# Substitutions in a nanobody against a Paenibacillus serine protease

The site on this Paenibacillus serine protease poses a mixed chemical problem. Hydrophobic side chains lie among charged groups and exposed backbone, much of it in loops. A binder must cover the greasy parts without burying polar groups that lack partners.

The target sequence, possibly one domain of the protein: MSYFAITQDSRITDAVHLLGDAQMIKKILEQDIIGKRDEILHFDVKPNPGNEYMDYIESHLPIISNRLKQLWLRYDPKLFFKPVILLDQTVMRQEMYWLLIPDLIDCLASASAFHKNGTVKHLVLDRQKIGNCKVFKVAGLIERMIVIRLDVVESMLRRGFTGFQLCKVEMENG

The starting nanobody, numbered sequentially rather than by an antibody scheme: QVQLQESGGGLVQAGGSLRLSCAASGNTFILNLMGWYRQAPGKEREFVAAILKTGSANYADSVKGRFTISRDNAKNTVYLQMNSLKPEDTAVYYCASPDLGYWGQGTQVTVSS

In silico complex, binder last:
């Protein structure tokens, strides 16, 4: 079974950009770890007449469109999402998005290597430690690394979702 | 609101050993990835070792085989056992939860030849 790291599609230059301060983002991340997530989050977006509202947006936080959320829940009904409202005040546009709150999986293989600053240089995952997880975050990295199983990826590609790039992840059958 | 406090630094001769401790207080429940970093004068801070609550650990190439990171989850304490110390290991050592942005104040380790 193959796995892919998902990131925002950097080729889309007019991708919508969320505004927010660092302290607010830090509190959201801490509350996510605690698991108490009942409130609706609100973000202003950077004004741009050409803003593209893609299915996968990843600036400070990984947020996804409602249609992508519905697809991922078919594959993993236990995924947790927090509702997000994006507001463009210049044109009074509101869009519903969902903050992905992924399971954090201890699946780094010993073959993984790190740069001097602690960022990952060579990522290798241990397939046995992943188990049956389909959408998850890799524990042990300072970068946010969200990984998706091949069956979910194939479904996303068949249905024409936009806004993401995929990179196959090296696996160890450790 | 997490506070990290390092201890155990000092002066040691080359080839010697030293054990660093990092005590965490506050909302320690949120801490999963914990690590040690070090900074020598005039150099950038560099990664030394990291450990998860599960005990899974990773090391910089420069310290593999000489340093061991461990943790006691019940005491909210992370340790760095440093063996076969070299003068190039001289630095201020920082305990961190780098993914959440929490850092200790640092403890000086000096290795004399």
């Amino acid at each position: 079974m193959s796995y892919f790291a998902i990131t925002q599609d950097s080729r889309i230059t007019d991708a919508v950009h969320l505004l927010g301060d660092a302290q607010m983002i830090k509190k959201i991340l801490e509350q996510d770890i605690i698991g108490k997530r009942d409130e609706i989050l609100h973000f202003d977006v950077k004004p741009n007449p050409g803003n593209e509202y893609m299915d996968y947006i990843e600036s400070h936080l990984p947020i996804i469109s409602n249609r992508l959320k519905q697809l991922w829940l078919r594959y993993d009904p236990k995924l947790f999402f927090k509702p997000v409202i994006l507001l463009d005040q210049t044109v009074m546009r509101q869009e519903m998005y969902w903050l992905l709150i992924p399971d954090l999986i201890d699946c780094l293989a010993s073959a993984s290597a790190f740069h001097k600053n602690g960022t990952v240089k060579h990522l290798v995952l241990d397939r046995q430690k992943i188990g049956n997880c389909k959408v998850f975050k890799v524990a042990g990295l300072i970068e946010r690394m969200i990984v998706i199983r091949l069956d979910v990826v194939e479904s996303m590609l068949r249905r024409g979702f936009t806004g993401f790039q995929l990179c196959k992840v090296e696996m160890e059958n450790g | 609101q997490v506070q990290l406090q390092e201890s155990g630094g000092g002066l040691v001769q080359a080839g010697g050993s030293l054990r660093l401790s990092c005590a965490a207080s506050g909302n320690t429940f949120i801490l999963n990835l914990m690590g040690w970093y070090r900074q020598a004068p005039g150099k950038e801070r560099e990664f030394v070792a990291a450990i998860l609550k599960t005990g899974s650990a990773n090391y910089a190439d420069s310290v593999k085989g000489r340093f061991t990171i461990s943790r006691d989850n019940a005491k909210n304490t992370v340790y760095l056992q440093m063996n076969s110390l070299k003068p190039e290991d001289t630095a201020v050592y920082y305990c961190a939860s780098p993914d959440l942005g929490y850092w200790g104040q640092g403890t000086q380790v000096t290795v004399s030849s």

All structures and binding outcomes here are computed predictions, with no affinity measurements behind them.

At the start, the nanobody's CDR1 reached target E30, I33 and G140, while CDR2 gathered around target D106. CDR3 met target K26, E30 and I142, and the framework lay against target F114, K116 and G118. Each candidate was made from, and compared with, the best design so far.

## D99->P

Binder D99, in CDR3, only grazed target L141 and I142. Proline there was predicted to weaken binding greatly, and no reliable pose emerged. Proline removes the charge and backbone NH and restricts the loop, any of which might have mattered.

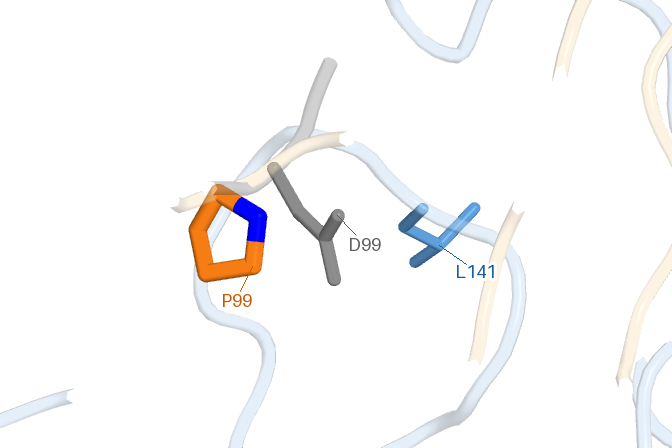
D99->P overlaid on the earlier pose near target L141, with the old side chain gray, the new one orange and target residues blue. In every panel, a dashed line is a polar contact in that particular model; only those that persist from model to model count as bonds in the text.

## L33->D/N58->L/D99->E/L100->R

Binder L33 (CDR1) rested on target G140, and N58 (CDR2) on target F114. In CDR3, D99 brushed target L141 and I142, and L100 brushed target K26. Predicted binding was much weaker, with no dependable placement. Burying aspartate against G140 could be costly, but no single substitution can be blamed.

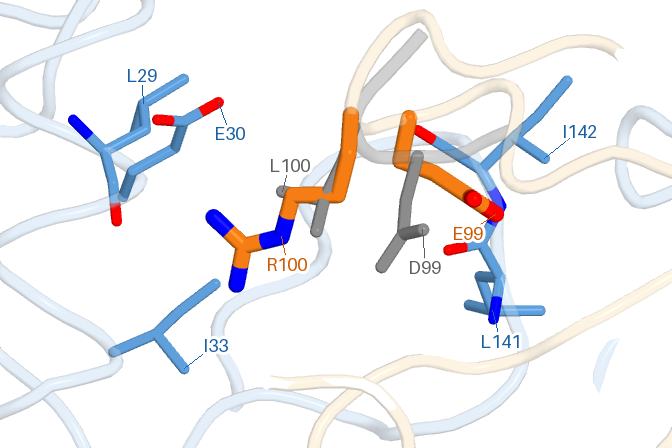
L100->R and D99->E overlaid on the earlier pose, with target L29, E30, I33, L141 and I142.

## L100->Y

Binder L100 made only glancing contact with target K26. Tyrosine was predicted to impair binding. Its ring settled against target L29 and E30, while framework F47 lost target F114. Accommodating the ring may have disturbed the fit elsewhere.

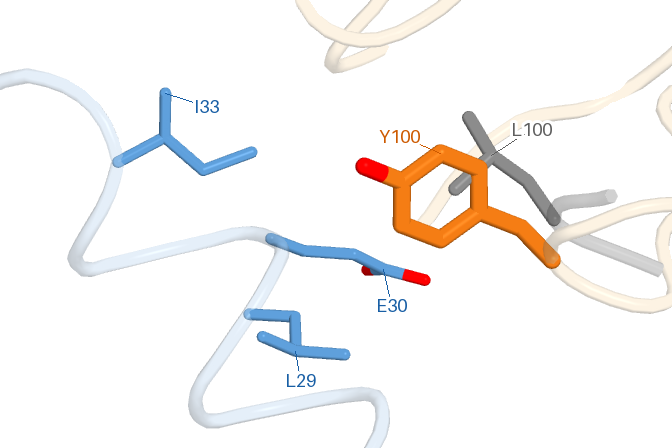
L100->Y with target L29, E30 and I33.

## L33->T

Binder L33 lay against target G140. With threonine, predicted binding was weaker. T33 hydrogen-bonded to the G140 backbone, and binder N32 and Y37 gained packing on target L104 and I142, respectively, but binder F47 and N58 left target F114. The hydrogen bond perhaps could not repay the loss of leucine's nonpolar surface.

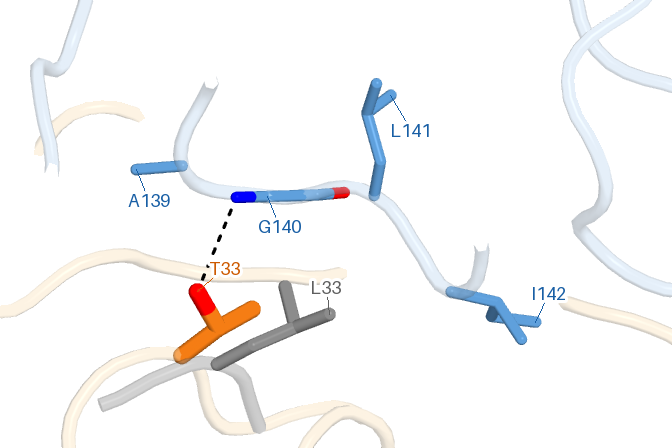
L33->T with target A139, G140, L141 and I142.

## L52->R/T54->R/N58->H/P98->I

In CDR2, L52 packed against target D106, A139 and G140, T54 hydrogen-bonded to D106, and N58 touched F114. In CDR3, P98 sat on target I142. The combination was predicted to be very harmful, and its pose was uncertain. Arginines near D106 might seem complementary, but their bulk may have crowded the site.

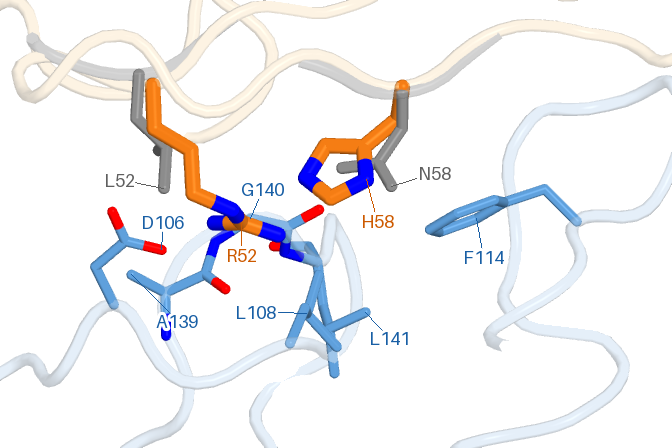
L52->R and N58->H overlaid on the earlier pose, with target D106, L108, F114, A139, G140 and L141.

## L52->A/S56->G/N58->D/Y102->F

Binder L52 covered target D106, A139 and G140, S56 hydrogen-bonded to D106, and N58 met F114. Y102, in CDR3, leaned on target K26 and hydrogen-bonded to E30. Predicted binding fell sharply, leaving no trustworthy pose. Trimming leucine and removing hydrogen-bonding hydroxyls plausibly contributed, though the effects cannot be separated.

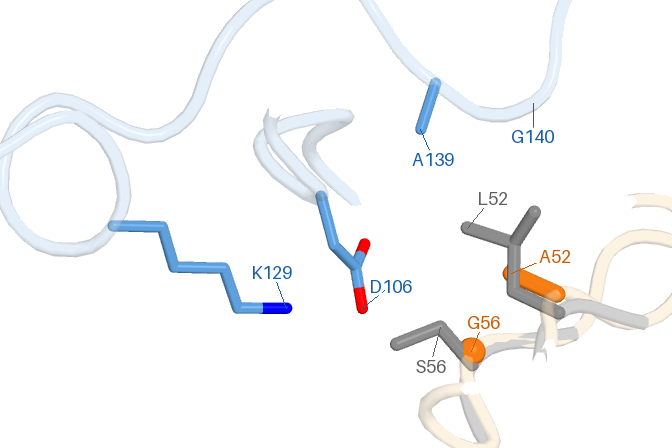
L52->A and S56->G overlaid on the earlier pose, with target D106, K129, A139 and G140.

## L52->W

This candidate changed only binder L52, which sat against target D106, A139 and G140. Tryptophan was predicted to impair binding severely, and the nanobody could not be placed with confidence. The indole may be too large for this space.

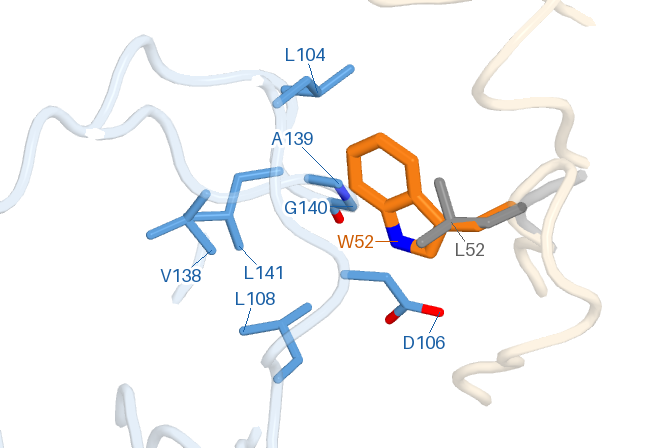
L52->W overlaid on the earlier pose, with target L104, D106, L108, V138, A139, G140 and L141.

## L52->F

Here phenylalanine replaced the same leucine beside target D106, A139 and G140. Predicted binding was far weaker, again without a settled pose. Both aromatics are hydrophobic, so leucine's size and branched shape probably mattered. The starting nanobody remained the best design so far.

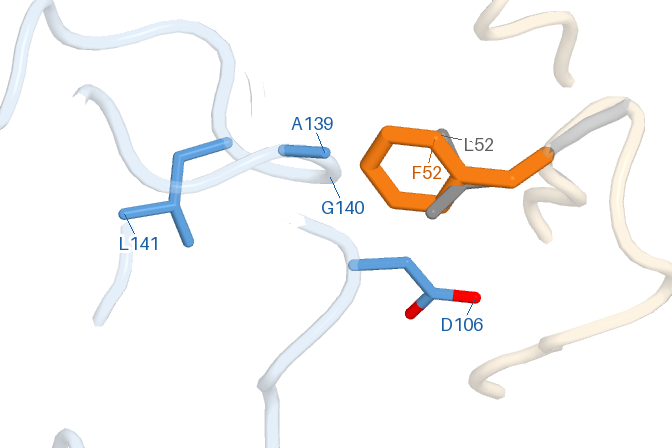
L52->F overlaid on the earlier pose, with target D106, A139, G140 and L141.

## N32->D/L33->F/S56->R/D99->E

In CDR1, N32 skimmed target L104 and L33 packed against G140. Binder S56 hydrogen-bonded to target D106, and D99 grazed L141 and I142. Together, the substitutions were predicted to strengthen binding, and all were carried forward.

Binder D32 now packed against target L104 and A139 and hydrogen-bonded to the G140 backbone, while F33 covered G140 and L141. Binder R56 formed a salt bridge with target D106, despite the like charge of nearby K129, and E99 formed one with K137. Binder N27 gained packing and a hydrogen bond at target E30, and binder I30 traded target I33 for L29.

Charge pairing and broader packing probably helped, though credit belongs to the set. Binder F47 and N58 lost target F114 here too, so that loss alone need not weaken predicted binding.

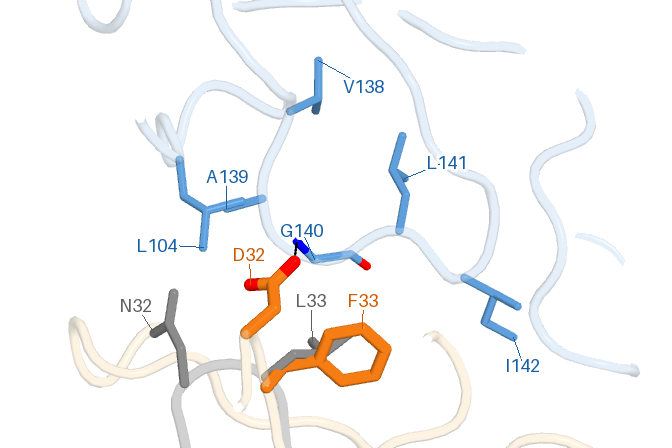
N32->D and L33->F with target L104, V138, A139, G140, L141 and I142.

## F33->L

Binder F33 spanned target G140 and L141. Restoring leucine was predicted to be very harmful, and no convincing pose remained. This isolated the ring's value in the new background. Glycine has no side chain, so a flat ring can plausibly lie closer against it than leucine can.

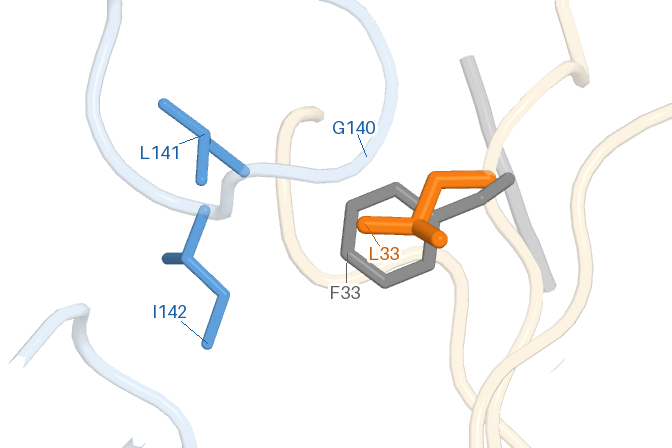
F33->L with target G140, L141 and I142.

## F29->L

Binder F29, in CDR1, rested on the target's D32. Leucine made predicted binding much weaker. It packed against target I33 instead, and binder Q1 and G101 gained hydrogen bonds to target Q23 and K26, respectively. However, binder N27 lost target E30 and binder I30 lost target L29, suggesting that the new contact pulled CDR1 out of position.

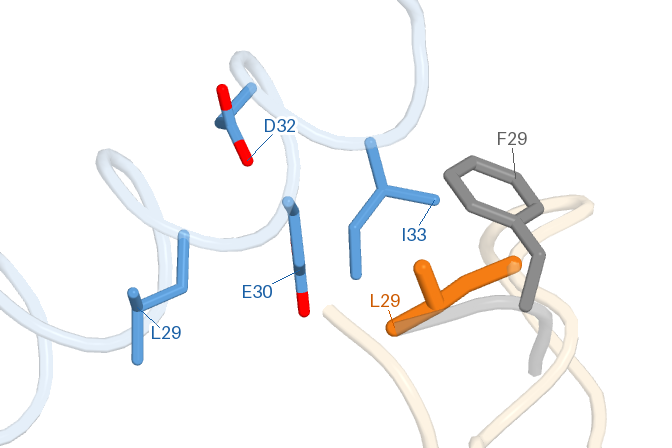
Binder F29->L with target L29, E30, D32 and I33.

## D32->Y/P98->K/E99->Y/G101->N

Binder D32 touched target L104 and A139 and bonded to the G140 backbone. In CDR3, P98 met target I142, E99 paired with K137, and G101 brushed K26. The set was predicted to weaken binding drastically, and its placement was unreliable. Removing the carboxylates and remodelling CDR3 were both possible causes.

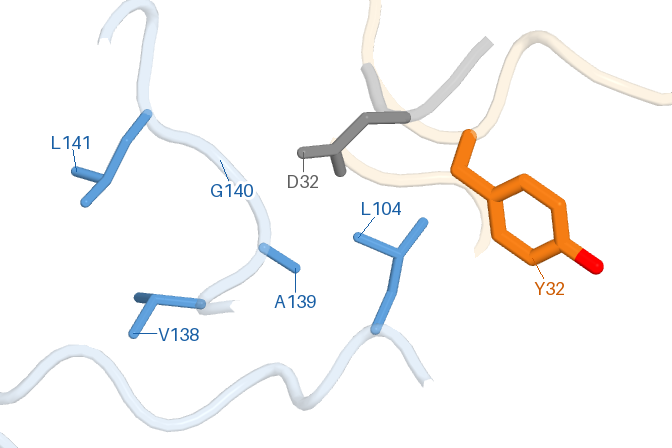
Binder D32->Y overlaid on the earlier pose, with target L104, V138, A139, G140 and L141.

## F29->S/D32->N/F33->L/R56->S

Binder F29 touched target D32, binder D32 and F33 held the target loop around G140, and R56 paired with target D106. Predicted binding was far weaker, and the pose shifted.

Binder S29 only skimmed target I33 and I34, N32 grazed L104, L33 retained just G140, and S56 hydrogen-bonded to D106. Binder N58 regained target F114, but N27 lost target E30 and I30 lost target L29. F33->L had been predicted to be very harmful alone, so this outcome said little about the other substitutions.

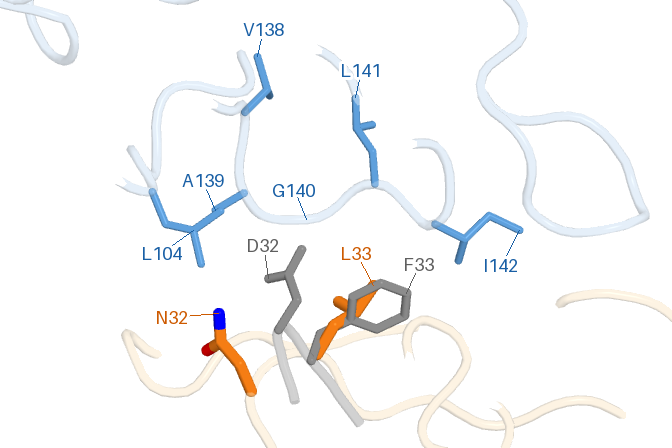
Binder F33->L and D32->N with target L104, V138, A139, G140, L141 and I142.

## E99->L

Binder E99 formed a salt bridge with target K137. Leucine was predicted to impair binding heavily, and no pose was well supported. Despite the neighbouring target L141 and I142, this position seems to need a partner for positive charge, which neither leucine nor the earlier proline could supply.

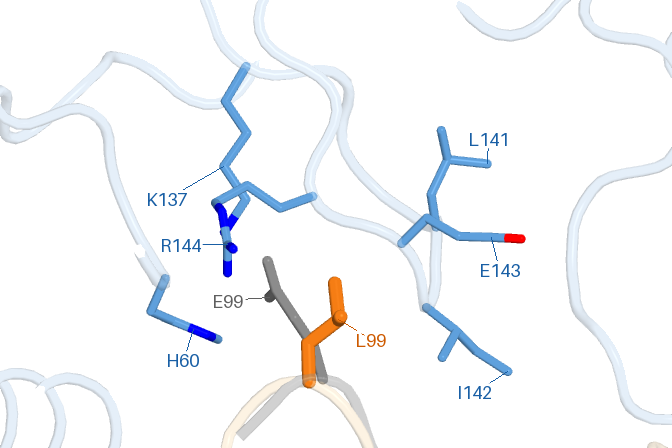
E99->L overlaid on the earlier pose, with target H60, K137, L141, I142, E143 and R144.

## F29->S

Binder F29 lay against target D32. Serine alone was predicted to be helpful, and this candidate became the best design so far. S29 made no lasting target contact, so contacts do not readily explain the gain. A small polar residue may spare the target's aspartate a greasy neighbour without drawing CDR1 toward target I33, as leucine apparently did.

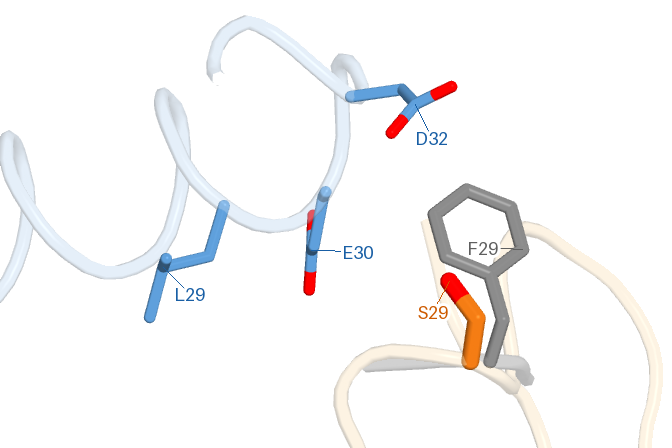
Binder F29->S with target L29, E30 and D32.

## N58->R

By now, binder N58 in CDR2 had no persistent target contact. Arginine was predicted to improve binding and was kept. R58 packed against target F114, and binder R56 gained a hydrogen bond to the target L108 backbone. Arginine's reach probably closed the gap, and its flat, charged tip can interact favorably with an aromatic ring.

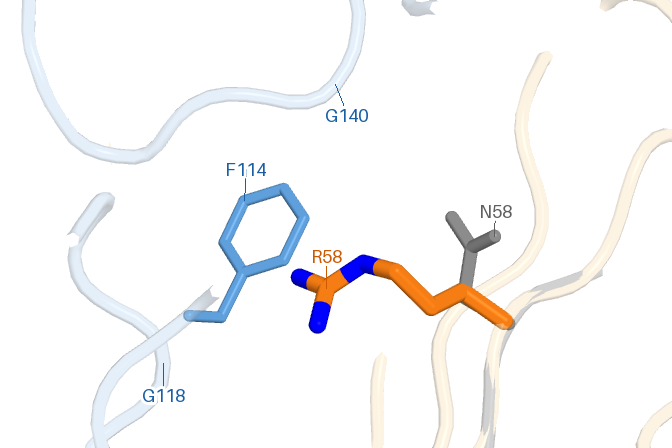
N58->R with target F114, G118 and G140.

## The final design

The best design overall carried F29->S/N32->D/L33->F/S56->R/N58->R/D99->E. Its predicted binding was much stronger than the starting nanobody's, and its interface was modelled with confidence.

Its sequence: QVQLQESGGGLVQAGGSLRLSCAASGNTSILDFMGWYRQAPGKEREFVAAILKTGRARYADSVKGRFTISRDNAKNTVYLQMNSLKPEDTAVYYCASPELGYWGQGTQVTVSS

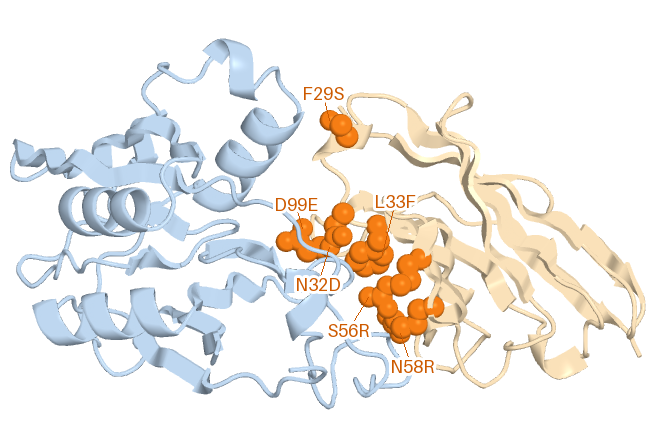
The final complex, with the target pale blue, the binder pale orange and side chains that differ from the start as orange spheres.

## What this target wants from a binder

The predictions favor close packing on the target loop from A139 to I142, flanked by matched charges. Binder position 33 favors phenylalanine over target G140 and L141, position 52 favors leucine, and position 99 favors glutamate, which ultimately paired with target K137 and R144. Arginine at binder 58 reaches target F114, while position 29 favors a small polar residue. Binder D32, bonded to the G140 backbone, and R56, paired with target D106, also fit, though neither was tested alone.

Unchanged binder residues completed the modelled interface: T54 at target D106, P98 at I142, E46 and F47 at K116, and N27, I30, L100 and Y102 along the helix bearing K26, L29 and E30.

The predictions argue against aromatics at binder 52, smaller side chains at 33, leucine or proline at 99, leucine at 29 and tyrosine at 100. They favor judging a new contact by what it does to the whole interface.